The target is a MaoC family dehydratase from Candidatus Helarchaeota archaeon.

Target sequence: MPTPVNVGIGDEIPPFSIKIDWPMYKKYNRLVHEINPLHFNEKYAQKLGYRTIVVAGVFTSSFFLRSILSWLKDPTHVTNYEIRFHDPVYLDDTITQRATVANKYEKEGKQIIEFDVWVENQDKQKVISGTATAFTEI

Starting minibinder: MSEKLDLYKDIKNFLILFARFFKISPEQKIVQELLEDYLSDEEFDSKEIKKLARSVKEKFEEAFRKQNKGKSFDDLGFSDITIRMTAK

All structures and effects described here come from computation, not from experiment.

## Design 1: F78K and T82F

Carrying F78K and T82F, the binder is predicted to be about unchanged in binding. In a binder loop, F78 lies against target L38, Y50, V54 and P88, whereas K78 finds no lasting partner. On the binder's strand, position 82 trades target E82 for R84. Binder F64 and L76 come to touch target F85, which may offset the lost aromatic contacts. The starting design remains the running best.

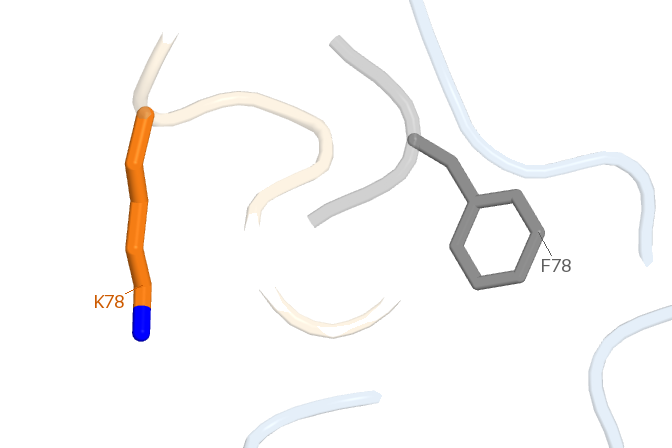
F78K, with the old binder laid onto the new pose, the old side chain gray and the new one orange; target residues would be blue, but none is close enough to be drawn. Only one of the repeated predictions is pictured each time, with dashes for its possible hydrogen bonds; the text follows the consensus of the predictions, so the two can differ.

## Design 2: E3D and F60Y

Given E3D and F60Y, the model expects improved binding. Position 3, in helix 1, has no stable target contact in either form. In helix 4, Y60 keeps the ring against target V58 and S61 and adds a hydrogen bond to S61. Binder D6 and D80 also gain salt bridges to target R66 and R84, respectively, so the benefit cannot be assigned to the hydroxyl alone. Both substitutions are carried forward.

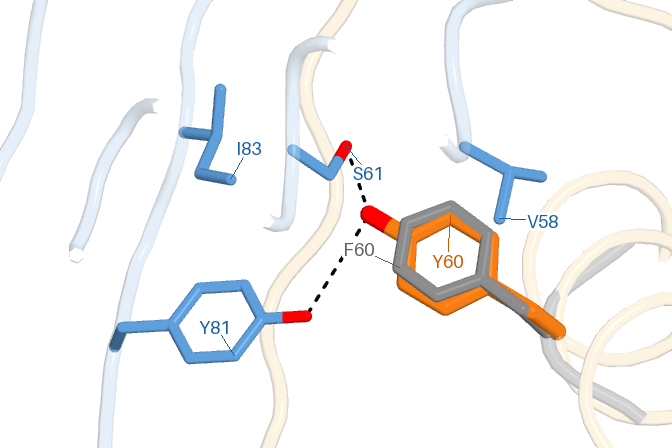
F60Y beside target V58, S61, Y81 and I83.

## Design 3: L7F, F18N, D41E and F78L

The variant with L7F, F18N, D41E and F78L is predicted to bind more tightly than the running best. In helix 1, F7 presents a larger surface to the same target residues, M24 and F59, while N18 replaces ring contacts with a hydrogen bond to target Y81. In helix 3, the longer E41 keeps the salt bridge to target K27 and also lies along that lysine. L78 retains only its backbone bond to target D87. No single substitution can be credited, and all four are kept.

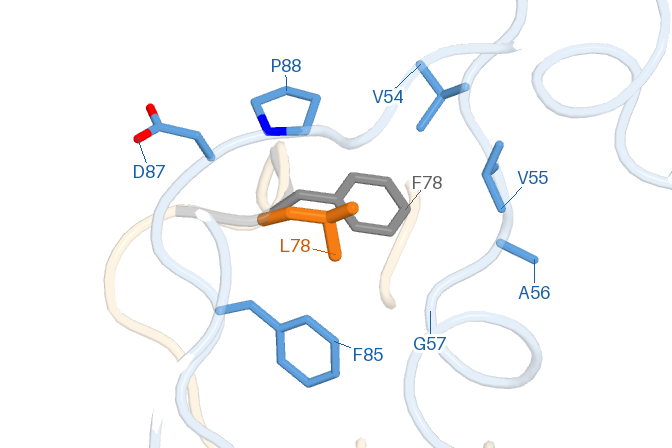
F78L near target V54, A56, G57, F85, D87 and P88.

## Design 4: N18K and F73Y

Relative to the running best, N18K and F73Y make a far poorer binder in the prediction. K18 bonds to target S61 instead of Y81, and its neighbors I16 and L17 lose contacts with target P75, V78 and Y81. In the loop, Y73 stays against target G57 and F85 but exchanges V58 for A56. A long, charged side chain at 18 may unsettle helix 1, though its effect is not separated from the tyrosine's. Neither is kept.

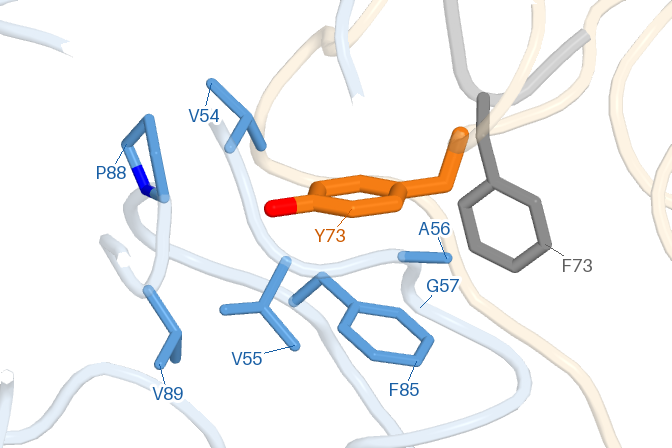
F73Y among target V54, V55, A56, G57, F85 and P88.

## Design 5: E41S and R84T

With E41S and R84T, predicted binding is probably the same as for the running best. S41 scarcely reaches target K27, and T84 still touches target E82 but cannot pair with its charge. The salt bridges at both positions disappear, as does that from binder D80 to target R84. They seem to contribute little, as is common where water competes for charged groups. The running best stands.

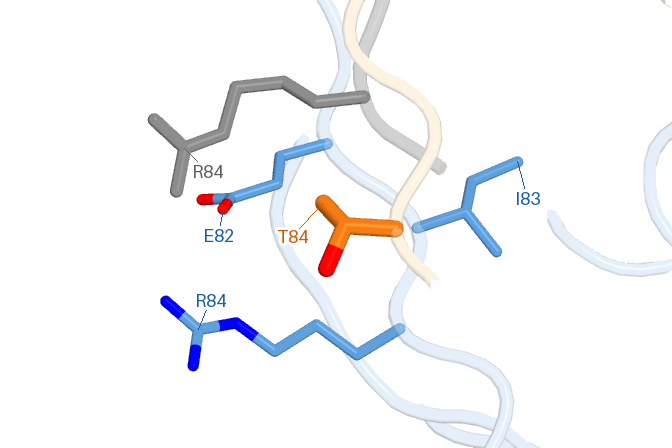
R84T near target E82, I83 and R84, with the old binder laid onto the new pose.

## Design 6: F73D and R84Q

Carrying F73D and R84Q, the binder is computed to bind about as well as the running best. D73 gives up the ring's contacts with target G57, V58 and F85, and Q84 touches target E82 without a salt bridge. Binder D74 also lets go of target L38 and H39. The contacts do not explain why these losses cost so little, but the ring at 73 appears dispensable. Neither substitution is retained.

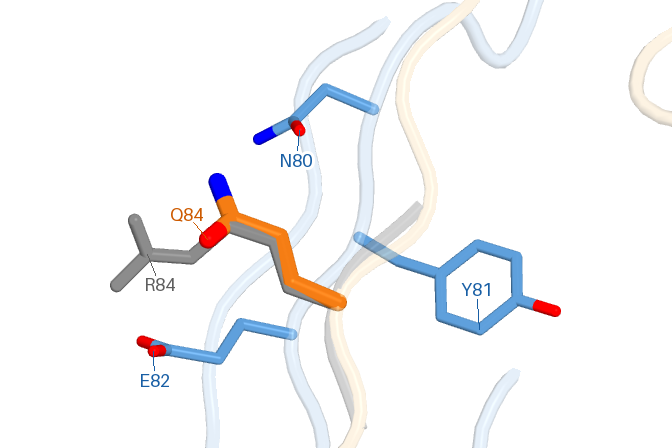
R84Q beside target N80, Y81 and E82.

## Design 7: N13I, R54Y, Y60E and D80E

Given N13I, R54Y, Y60E and D80E, the model expects greatly diminished binding. In the running best, N13 touches target L69 and P75, R54 bonds to the backbone of target R30 and L31, Y60 meets target V58, S61 and Y81, and D80 pairs with target R84 and F85. The variant cannot be placed reliably on the target, so its contacts offer no explanation. All four substitutions are dropped.

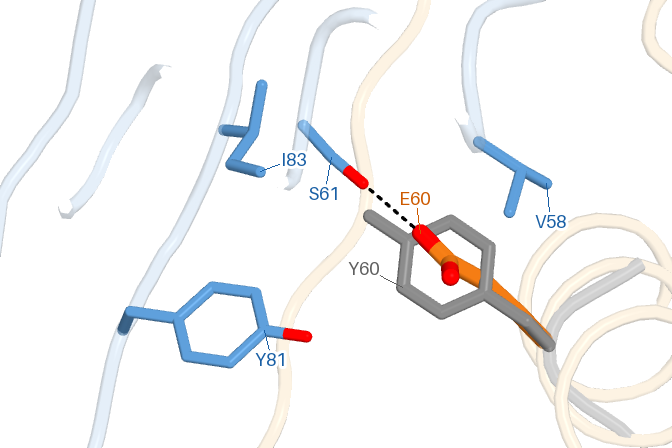
Y60E with target V58, S61, Y81 and I83.

## Design 8: F7H and Y60E

The F7H, Y60E variant is predicted to bind far less tightly than the running best. H7 keeps target M24 but exchanges F59 for I18. E60 still bonds to target S61 and touches V58, yet loses Y81. Y60E is common to this design and the previous one, suggesting that a carboxylate suits this largely nonpolar site poorly even when it makes a hydrogen bond. The more polar ring at 7 may share the blame, and neither is kept.

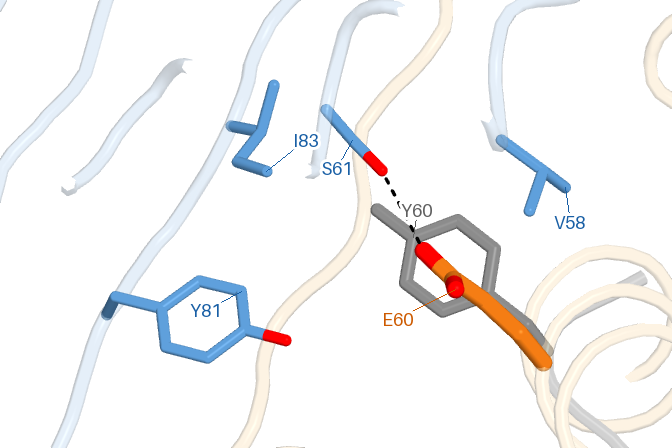
Y60E alongside target V58, S61, Y81 and I83.

## Design 9: K9E, A53I, R54K and T86V

Relative to the running best, K9E, A53I, R54K and T86V yield an equivalent binder in the model. Position 9 has no persistent partner before or after, and V86 touches target N80 as threonine does. In helix 4, I53 extends from target L31 to V32, while K54 loses the arginine's backbone hydrogen bonds and its contacts with target V32 and H33. Gain and loss may cancel, or both may be small. The running best is unchanged.

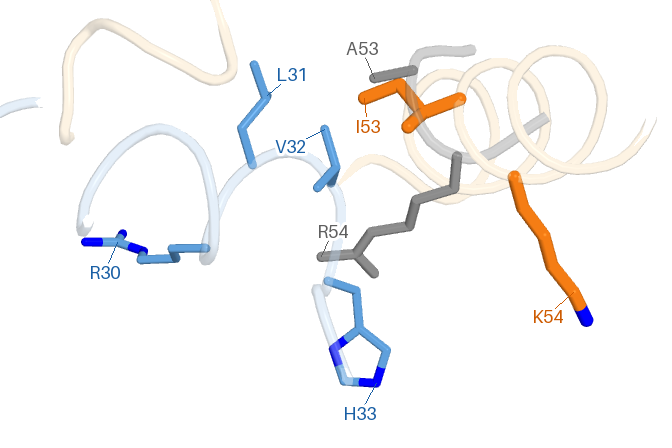
R54K and A53I next to target R30, L31, V32 and H33.

## Design 10: R20K and I83M

With R20K and I83M, the binder probably binds the same as the running best, by prediction. In helix 1, K20 keeps the arginine's hydrogen bond to the backbone of target T76 but loses the one to V78. M83 loses side-chain contact with target I83 while preserving the backbone pairing, which may be what matters most along this strand. Neither is carried forward.

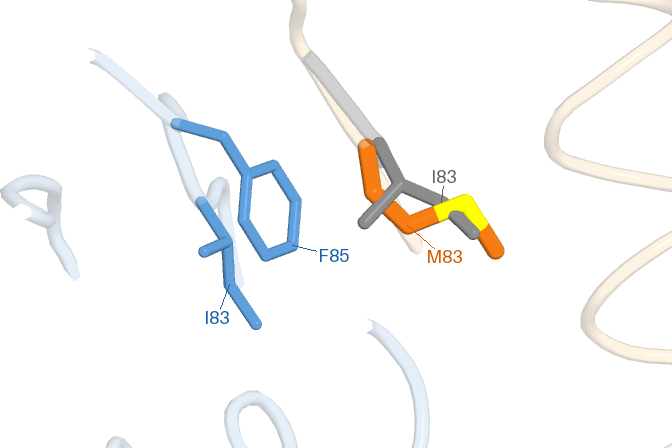
I83M beside target I83 and F85.

## Design 11: D3N and G77A

Carrying D3N and G77A, the binder shows essentially no predicted change in binding. Position 3 has no lasting contact as either acid or amide. In the loop, the added methyl of A77 rests on target P88, which glycine only grazes, while binder Y8 loses a hydrogen bond to target K27. These peripheral changes seem too small to matter, and the running best stays.

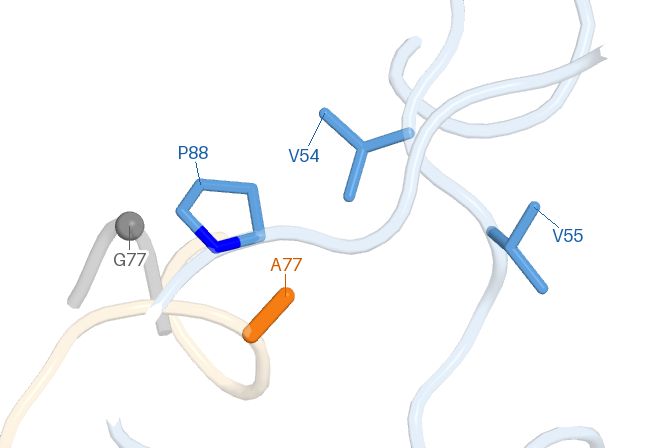
G77A near target V54, V55 and P88, with the old binder laid onto the new pose.

## Design 12: K57Q and I81L

Given K57Q and I81L, the model expects about unaltered binding. In helix 4, Q57 replaces a salt bridge to target E34 with hydrogen bonds to Y28 and E34, and touches V58 as well as V32. Nearby, binder R54 loses its bonds to the target backbone, so the polar contacts may simply be redistributed. L81 keeps the strand's backbone bond to target F85 but not the side-chain contact. This pair is set aside.

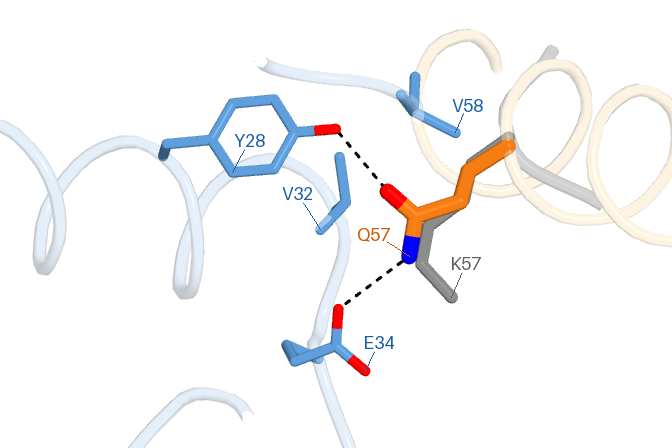
K57Q among target Y28, V32, E34 and V58.

## Design 13: Y60F and I81L

The Y60F, I81L variant is predicted to bind about as tightly as the running best. F60 loses the hydrogen bond to target S61 but still covers V58, S61 and Y81, and L81 again keeps only its backbone bond to target F85. Since glutamate at 60 retains the hydrogen bond in a much poorer design, the ring appears to matter more than the hydroxyl. The running best keeps Y60 and I81.

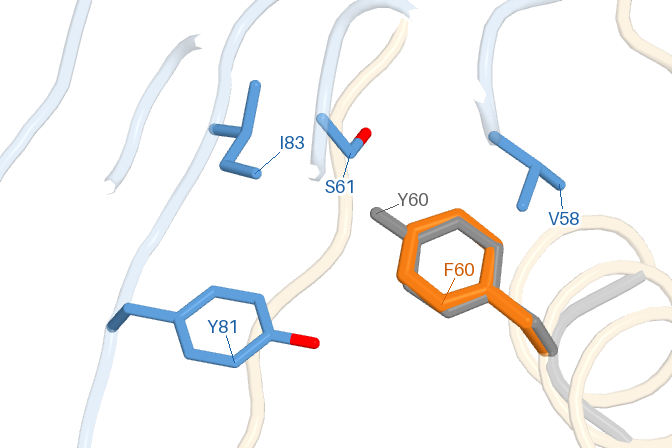
Y60F against target V58, S61, Y81 and I83.

## Design 14: F7W, K9L, E41L and K57R

Relative to the running best, F7W, K9L, E41L and K57R make a poorer predicted binder. W7 adds target K27, Y28 and F63 to the phenylalanine's partners, while L9 makes no stable contact. L41 loses target K27, and R57 reproduces the lysine's contacts with target V32 and E34. Design 5 tolerates losing the salt bridge at 41, so one possibility is that the bulky indole shifts helix 1, where L17 loses target P75. The cause is not isolated, and all four are discarded.

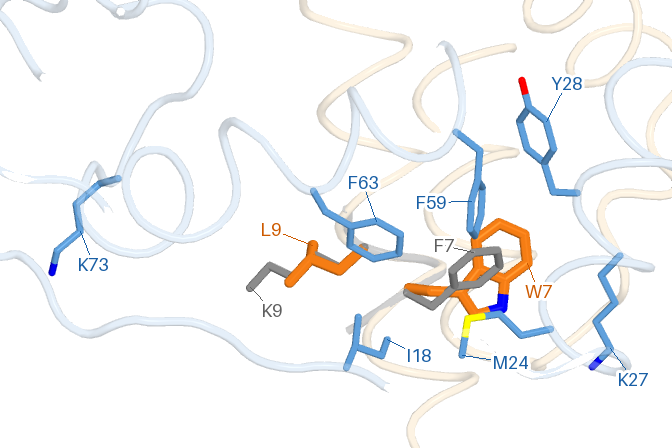
F7W and K9L with target I18, M24, K27, Y28, F59 and F63.

## Design 15: D10S and I81L

With D10S and I81L, the prediction is that the binder probably binds better than the running best. In helix 1, the smaller S10 exchanges a salt bridge to target R66 for a hydrogen bond. L81 keeps its backbone bond to target F85, and binder E61 regains contact with target V58. I81L brings no gain in two earlier pairings, which points to the serine without proving it. A small neutral group may be easier to bury here than a carboxylate. Both are carried forward.

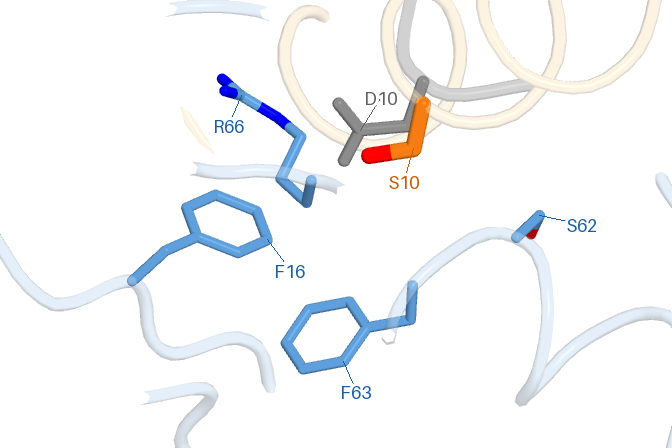
D10S beside target F16, S62, F63 and R66.

## Design 16: K4M and T86S

Carrying K4M and T86S, the binder is improved in predicted binding over the running best. Near the start of helix 1, K4 sits close to the like charge of target K27, whereas M4 settles against target M24. At the strand's end, S86 only brushes target T79 and N80, loosening the threonine's contact with N80. Replacing repulsion with a nonpolar contact is the likelier source of the gain, though it is not tested alone. Both are kept.

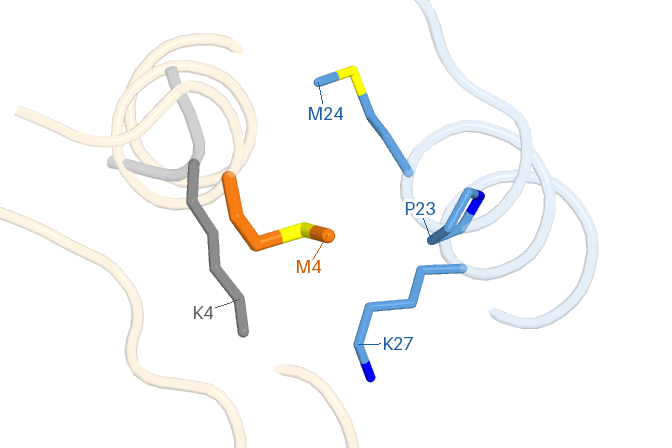
K4M near target P23, M24 and K27.

## Design 17: D3E, F44Y, A53V and D74S

Given D3E, F44Y, A53V and D74S, the model expects diminished binding. D3 by now touches target I18, whereas E3 approaches the like charge of target D21. In helix 3, Y44 keeps target L31 but loses K27, and V53 touches L31 as alanine does. S74 gives up the aspartate's hydrogen bonds to target N36 and H39 and its contact with L38. Earlier designs shed some of these loop contacts harmlessly, so the cost may be cumulative. None of the four is retained.

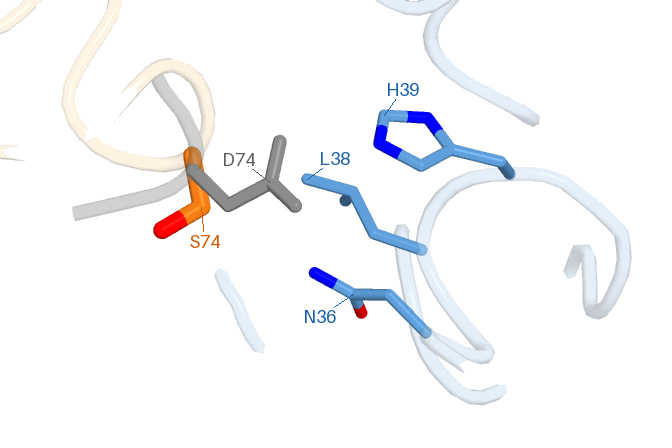
D74S near target N36, L38 and H39.

## Design 18: I11L and L17I

The I11L, L17I variant is predicted to bind about as tightly as the running best. In helix 1, L11 makes only glancing contact with target Y28, on which isoleucine rests. I17 keeps target P75 and V78 and trades Y81 for L69. This nonpolar patch appears to accept either isomer, and the running best stands.

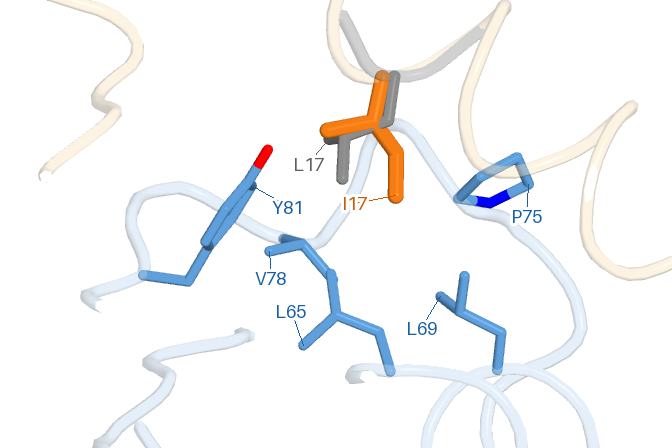
L17I among target L65, L69, P75, V78 and Y81.

## The resulting binder

The best overall is design 16, which carries E3D, K4M, L7F, D10S, F18N, D41E, F60Y, F78L, I81L and T86S. It is predicted to bind far better than the starting design, with a confidently modelled interface.

Final sequence: MSDMLDFYKSIKNFLILNARFFKISPEQKIVQELLEDYLSEEEFDSKEIKKLARSVKEKYEEAFRKQNKGKSFDDLGLSDLTIRMSAK

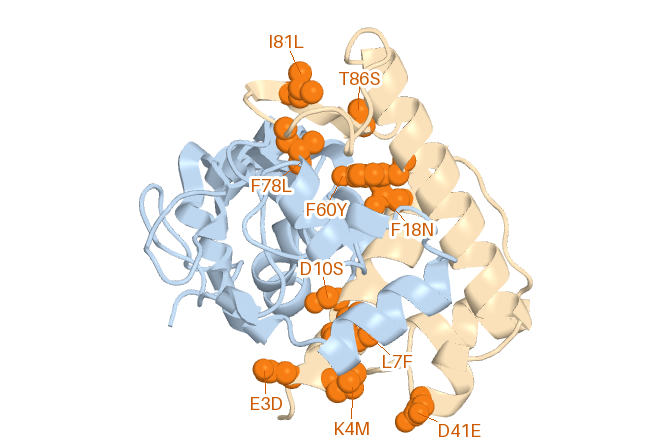
The whole final complex, with the target pale blue, the binder pale orange and the side chains that differ from the start as orange spheres.

## What the target asks of a binder

The predictions favor a helix 1 with nonpolar side chains along the target: M4 against target M24, F7 against M24, Y28 and F59, and leucine or isoleucine at 17 against P75 and V78. Binder F14 and F21, never varied, extend this face to target V58, S62 and Y81. Small neutral polar residues fit between them, with S10 bonding to target R66 and N18 to target Y81. In helix 4, position 60 favors an aromatic ring, either tyrosine or phenylalanine, over target V58 and S61.

The binder's strand pairs through its backbone with target T79, Y81, I83 and F85, and tolerates varied side chains. The salt bridges from binder positions 41, 57 and 84 and the loop rings at 73 and 78 appear optional.

The predictions most clearly disfavor glutamate at 60. Lysine at 18, tyrosine at 73, histidine or tryptophan at 7 and serine at 74 also occur only in poorer designs, though always with other substitutions. Like charges are best kept away from target K27 and D21, and a larger side chain with more contacts does not guarantee tighter predicted binding.